The surface this nanobody covered lay across strands and neighbouring helices of its target, a NIPSNAP domain-containing protein from Burkholderia. It offered a mixture of aliphatic, small polar and charged side chains, and all three of the binder's CDR loops reached it. Every structure and every effect on binding that we will discuss was computed, not measured.

Here is the target: MFIEHRTYTIRPGKTLEYLDLYGRLGWPAHSEHSVCKGHYYSDVGQLCRVVSMWEYESLEDRAKRGAALRADPRWQEVIPQIASLVTDIQSNLLLPSSFWEETRK

And here is the starting binder: EVQLVESGGGLVQAGGSLRLSCAASGSIIFREEERWYRQAPGKQRELVASIELSGYKKYVDSVKGRFTISRDNAENTLYLQMNSLKPEDTAVYYCWDRPVFSTPPGYWGQGTQVTVSS

Each round made one change to the best binder so far, which I'll call the reference.

Round one tried F30N, in the binder's CDR1. The phenylalanine had rested against target V86, T87, D88 and I89, where a loop ran into a strand. Predicted affinity showed a steep decline from the reference. The variant could not be placed reliably on the target, so there were no new contacts to trust. Presumably a small amide could not replace the broad nonpolar face of the ring.

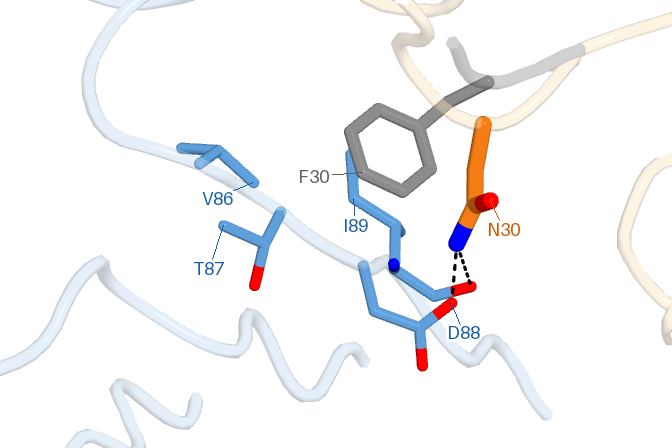
Binder change F30N, with the old side chain in gray, the new one in orange, and target V86, T87, D88 and I89 in blue. Only one of the repeated predictions is pictured each time, with dashes for its possible hydrogen bonds; the text counts only contacts that most of the models share.

Round two tried F30R, replacing the same ring along target V86 to I89, a stretch that included the acidic D88. After this change, the binder was expected to bind far more loosely. Again, no dependable binding geometry emerged. You might have imagined arginine pairing with that aspartate, but the two results together suggested that the patch preferred a hydrophobic ring to a polar group, charged or not. The binder kept F30.

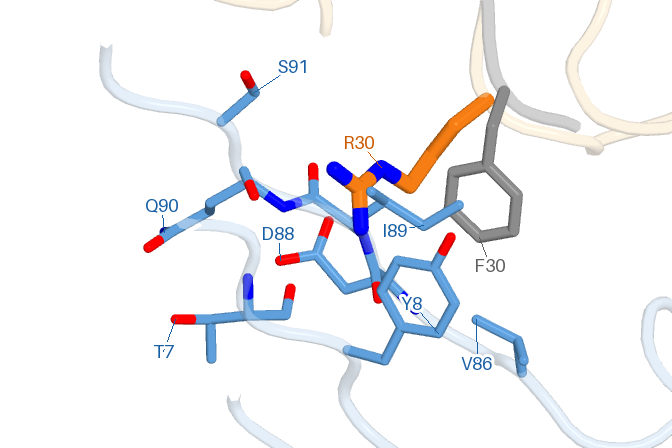
F30R, with the variant laid onto the earlier design's pose, near target Y8, V86, D88 and I89.

Round three moved to CDR3 with V100F, where the valine had touched target I89. The modelled hold on the target became looser. The binder's position was too uncertain to say what the ring touched, though one plausible reading was that it needed more room than the site offered. The valine stayed.

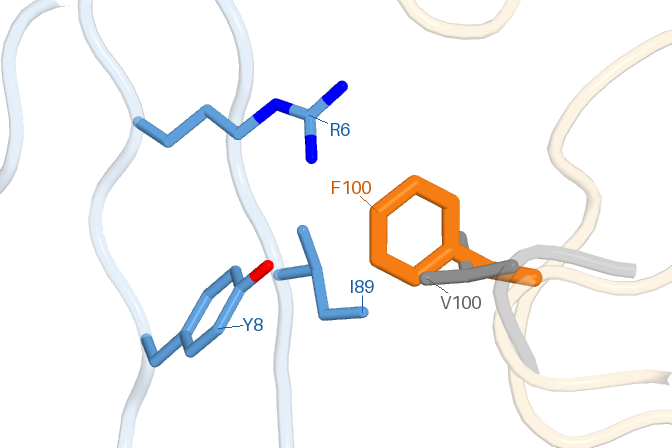
V100F beside target R6, Y8 and I89.

Round four tried R98L, also in CDR3. The arginine had lain against R70 on a target helix, with their positive charges close together. With R98L, this was predicted to be a better binder than the reference. Leucine still leaned on target R70, so the change probably relieved repulsion while preserving contact. An arginine has a hydrocarbon stem, after all, which can suit a nonpolar neighbour. R98L was carried forward.

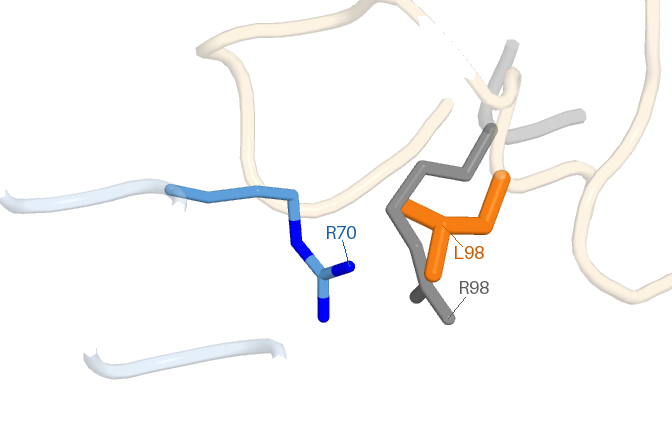
R98L next to target R70.

Round five took us to CDR2 and L53F. In the reference, this leucine sat against S91 on a target strand. Computed affinity declined. The phenylalanine still met target S91, but the binder shifted: its F30 left target T87 and D88 and picked up R6 and S91, while its E52 reached target A63. The larger ring may have fitted only by disturbing the packing elsewhere, and the change was dropped.

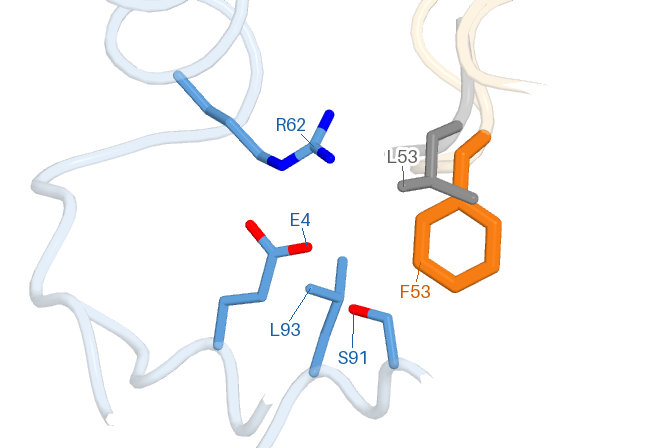
L53F, with the old binder laid onto the new pose, among target E4, R62, S91 and L93.

Round six tried P104K, at a CDR3 proline that had no consistent contact with the target in the reference. Afterwards, the binder was predicted to bind more tightly. The lysine only grazed target R70, a residue of like charge, so the contacts did not explain the gain. Removing proline might have let the loop settle differently, but that was conjecture. P104K joined R98L in the reference.

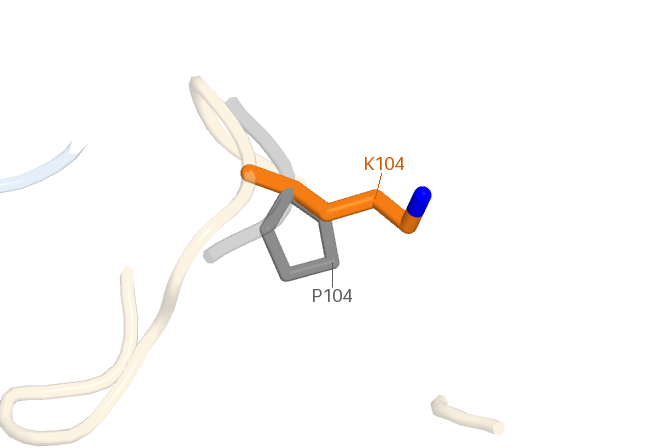
P104K, with no target residue close enough to be drawn.

Round seven was L53K, again replacing the leucine that lay against target S91. The predicted effect was a much looser hold. Lysine kept that contact and formed a salt bridge with target E4, but it also came near the positive charges of target R6 and R62. Meanwhile, binder E32 lost its salt bridge to target R6, and binder S54 came off target L93. The new ion pair apparently could not pay for the repulsion and disruption around it, and leucine remained.

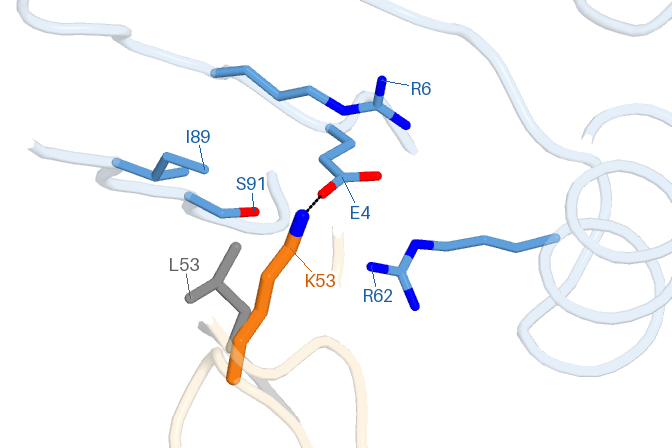
L53K among target E4, R6, R62, I89 and S91.

Round eight tried E32Y in CDR1. The glutamate had formed salt bridges with target R6 and R62, while sitting close to the like charge of target E4. The variant was modelled as a poorer binder than the reference. Tyrosine hydrogen-bonded to target E4 and R62 and rested against the latter. Those neutral interactions seemed to be worth less than the salt bridges, even with the acid-to-acid repulsion gone, so the glutamate stayed.

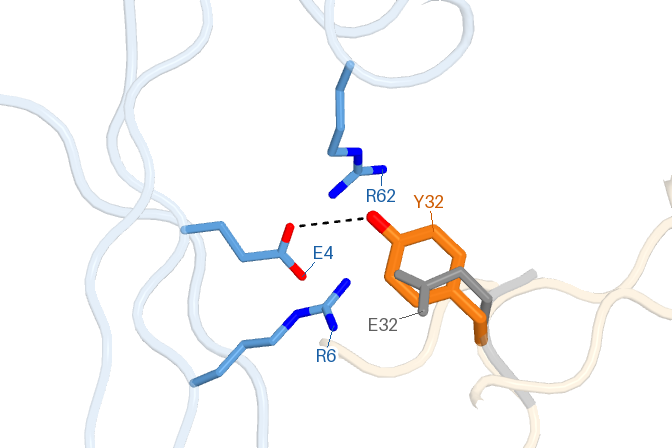
E32Y with target E4, R6 and R62.

Round nine tried F101N in CDR3. This phenylalanine had nestled among target I79, I82 and A83 on a helix, V86 on a loop and I89 on a strand. Predicted affinity fell far below that of the reference. Asparagine held on to target I79 alone. Binder F30 also lost touch with target V86, and binder E32 lost its salt bridge to target R62. A short polar side chain probably left this hydrophobic pocket underfilled and unsettled its neighbours.

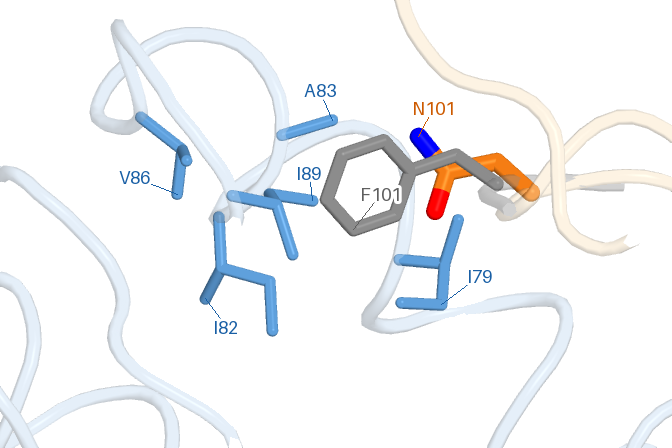
F101N among target I79, I82, A83, V86 and I89.

Round ten tried F101L, exchanging the ring in that same aliphatic pocket for a branched hydrocarbon. After the change, the binder was expected to bind much more loosely. Leucine reached target I79 and A83 but missed I82, V86 and I89, and a new contact between binder T103 and target I79 did not compensate. Being hydrophobic was apparently insufficient without the ring's size and shape. The reference kept F101.

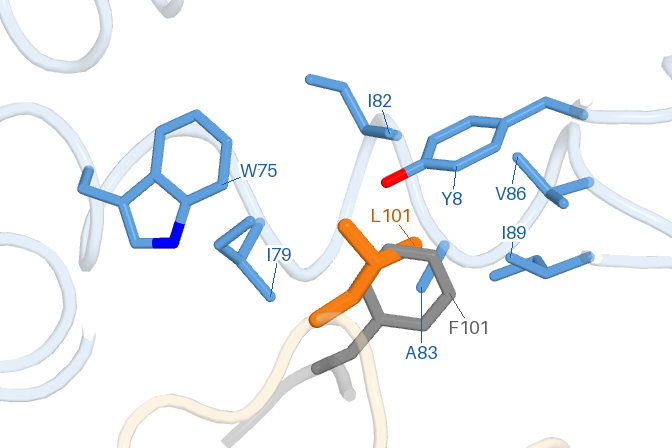
F101L surrounded by target Y8, W75, I79, I82, A83, V86 and I89.

Round eleven made the change S54K in CDR2, where serine had touched the target strand at S91 and L93. The computed grip on the target weakened greatly. Lysine retained those contacts, but binder Y56 lost its packing against target L59. A long, positive side chain may have displaced the loop or been unwelcome near target R62, although the contacts only partly accounted for so large a drop. Serine was retained.

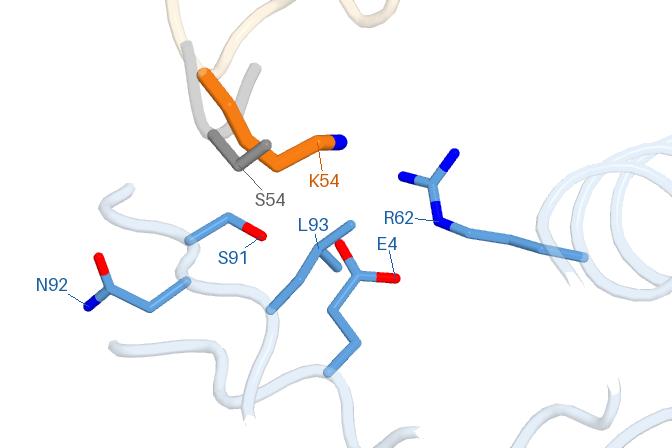
S54K near target E4, R62, S91, N92 and L93.

Round twelve tried S102D, at a CDR3 serine that just brushed target R70. This binder was predicted to be on par with the reference. Aspartate made only glancing contact with target R70 and I79, and no salt bridge appeared. The position was probably too loosely engaged for an opposite charge to pay off, and the change was not adopted.

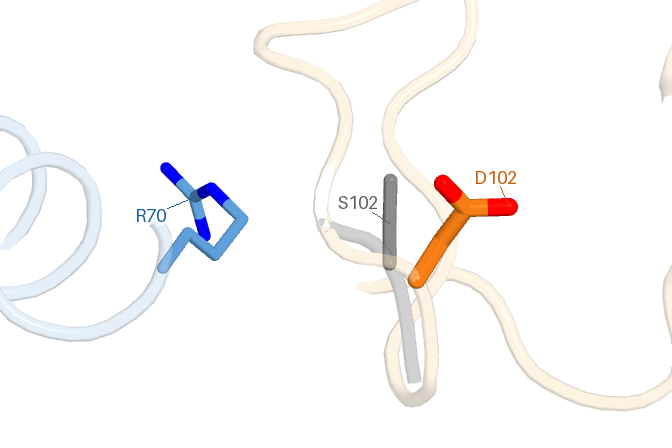
S102D beside target R70.

Round thirteen tried V100M, returning to the valine that rested on target I89. Modelled affinity dropped relative to the reference. Methionine kept that contact and extended to target R6, but binder E32 lost its salt bridge with target R62. As with phenylalanine here, extra bulk seemed to be the trouble, this time perhaps by crowding the neighbouring charged cluster. The reference was unchanged.

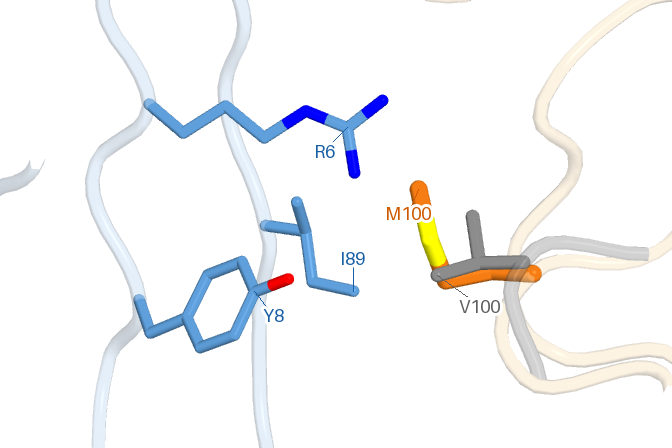
V100M with target R6, Y8 and I89.

Round fourteen was F101M, replacing the ring that spanned target I79, I82, A83, V86 and I89. The binder was then predicted to bind more loosely. Methionine touched target Y8, I79 and A83 and gave up the rest of the pocket. Its flexibility may explain why it cost less than leucine or asparagine had, but none of them matched the coverage of phenylalanine, which stayed.

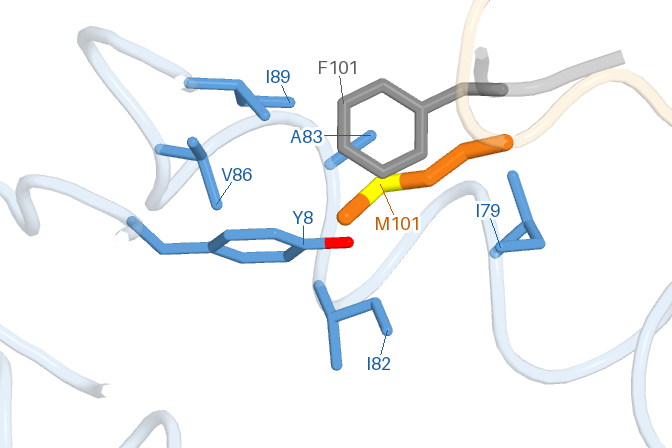
F101M among target Y8, I79, I82, A83, V86 and I89.

Round fifteen tried E52Y in CDR2. This glutamate had formed a salt bridge with target R62 in the starting design, but in the reference it only skimmed target L59, R62 and L93. The predicted hold on the target tightened. Tyrosine settled against target L59, while binder Y56 gained packing with target L93 and binder E32 with target R62. An aromatic ring probably suited this leucine-lined patch better than a weakly engaged acid. E52Y was carried forward alongside R98L/P104K.

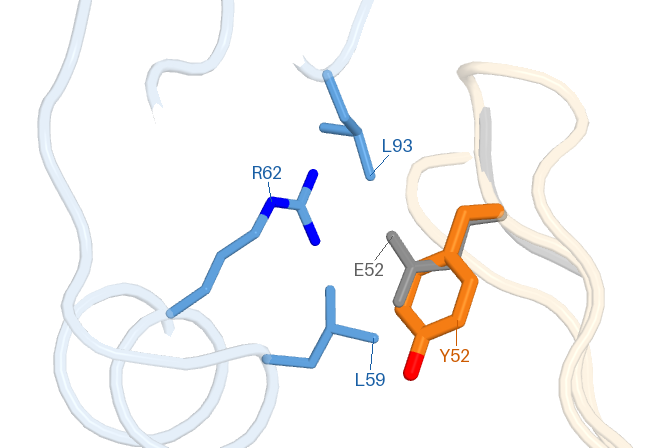
E52Y beside target L59, R62 and L93.

Round sixteen tried L53G, removing a side chain that now touched both I89 and S91 on the target. The result was expected to be a poorer binder than the reference. Glycine made no lasting contact, and nearby packing went too: binder E32 against target R62, binder S54 against target S91, and binder Y56 against target L93. The leucine, which was kept, seemed both to fill space and to steady CDR2.

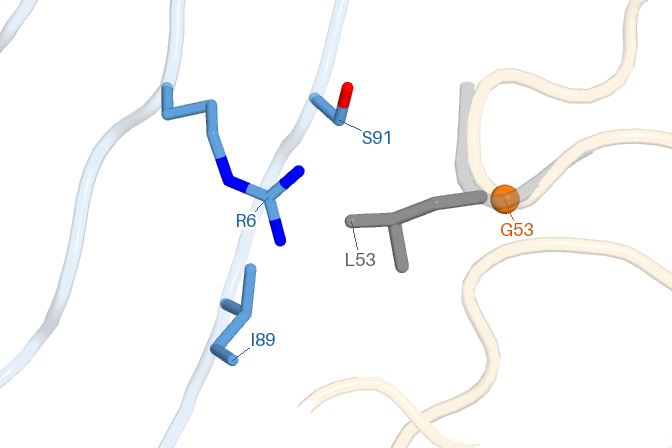
L53G near target R6, I89 and S91.

Round seventeen tried V100A, shortening the side chain that met target I89. Computed affinity showed no real departure from the reference. Alanine scarcely reached that isoleucine; binder F101 gained contact with target Y8, and binder E32 lost its packing against target R62. Set beside phenylalanine and methionine, this suggested a position where staying small mattered more than the contact itself. With no gain, valine remained.

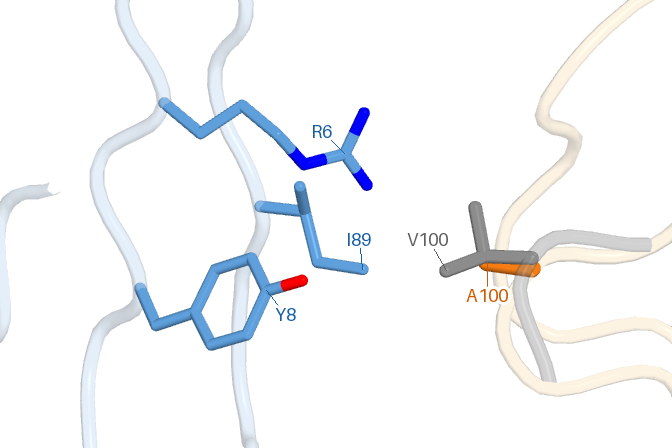
V100A next to target R6, Y8 and I89.

Round eighteen tried E32Q. The glutamate, still near target E4, had bridged to target R6 and R62 and lain against the latter. After the change, the binder was predicted to bind far more loosely. Glutamine was left with only a hydrogen bond to target R6. Because it has nearly the shape of glutamate, this pointed to the negative charge as the important feature; tyrosine's additional contacts may have cushioned the same loss earlier. The binder kept E32.

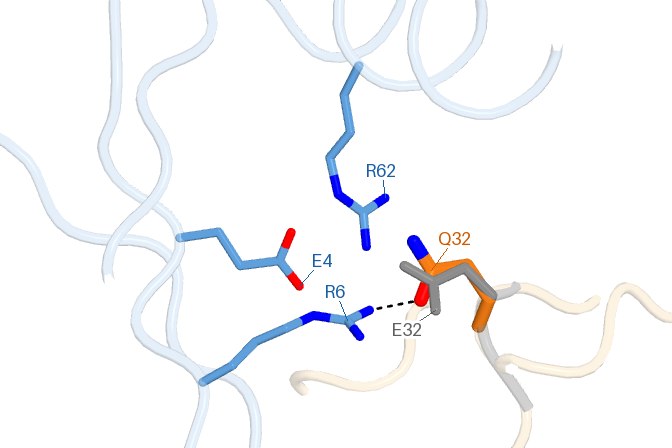
E32Q among target E4, R6 and R62.

Round nineteen tried L53Y, at the leucine lying against target I89 and S91. The modelled hold became much looser, and the change was dropped. Tyrosine touched target S91 but not I89. Although binder F101 picked up target Y8, binder S54 lost target S91 and binder Y56 lost target L93. With rings, lysine and glycine all faring worse, this site seemed to suit a medium-sized aliphatic side chain.

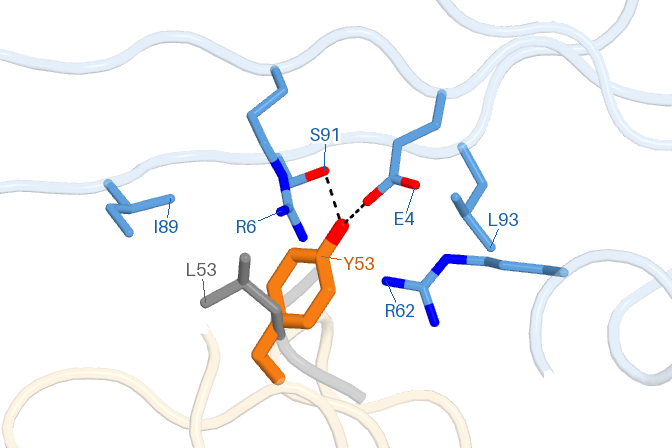
L53Y with target E4, R6, R62, I89, S91 and L93.

The best design overall was therefore E52Y/R98L/P104K. It was predicted to bind far better than the starting nanobody, and its interface was modelled with confidence.

Here is its sequence: EVQLVESGGGLVQAGGSLRLSCAASGSIIFREEERWYRQAPGKQRELVASIYLSGYKKYVDSVKGRFTISRDNAENTLYLQMNSLKPEDTAVYYCWDLPVFSTKPGYWGQGTQVTVSS

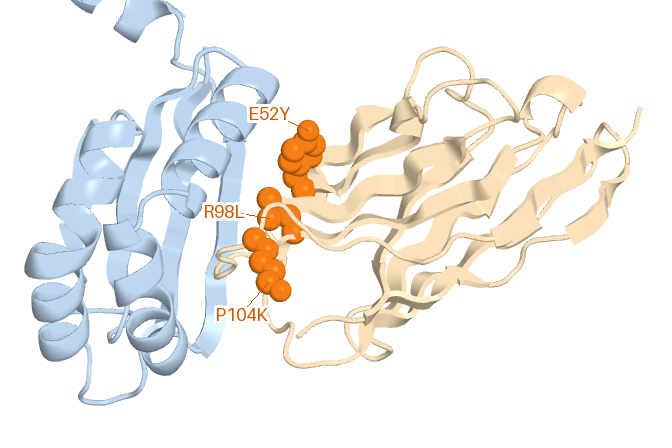
The whole final complex, with the target in pale blue, the binder in pale orange and the side chains of E52Y/R98L/P104K as orange spheres.

So what did this target want from a binder? The predictions favored phenylalanine at binder position 101, filling the pocket of target I79, I82, A83, V86 and I89, and another at position 30, along target T87 to I89. They favored a negative charge at binder position 32, paired with target R6 and R62 despite the nearby E4. In CDR2, they preferred tyrosine at 52 against target L59, leucine at 53 against the strand, and serine over lysine at 54. In CDR3, they preferred leucine to arginine at 98, facing target R70, and a small residue, valine or alanine, at 100. Lysine was also favored over proline at binder position 104, for reasons the contacts left open.

What the predictions discouraged was polar replacement of either phenylalanine, aliphatic substitutes at binder position 101, loss of the charge at 32, extra bulk at 100, and rings or glycine at 53. They also argued against pressing a positive charge close to the target's arginines, even where it picked up a salt bridge on the way.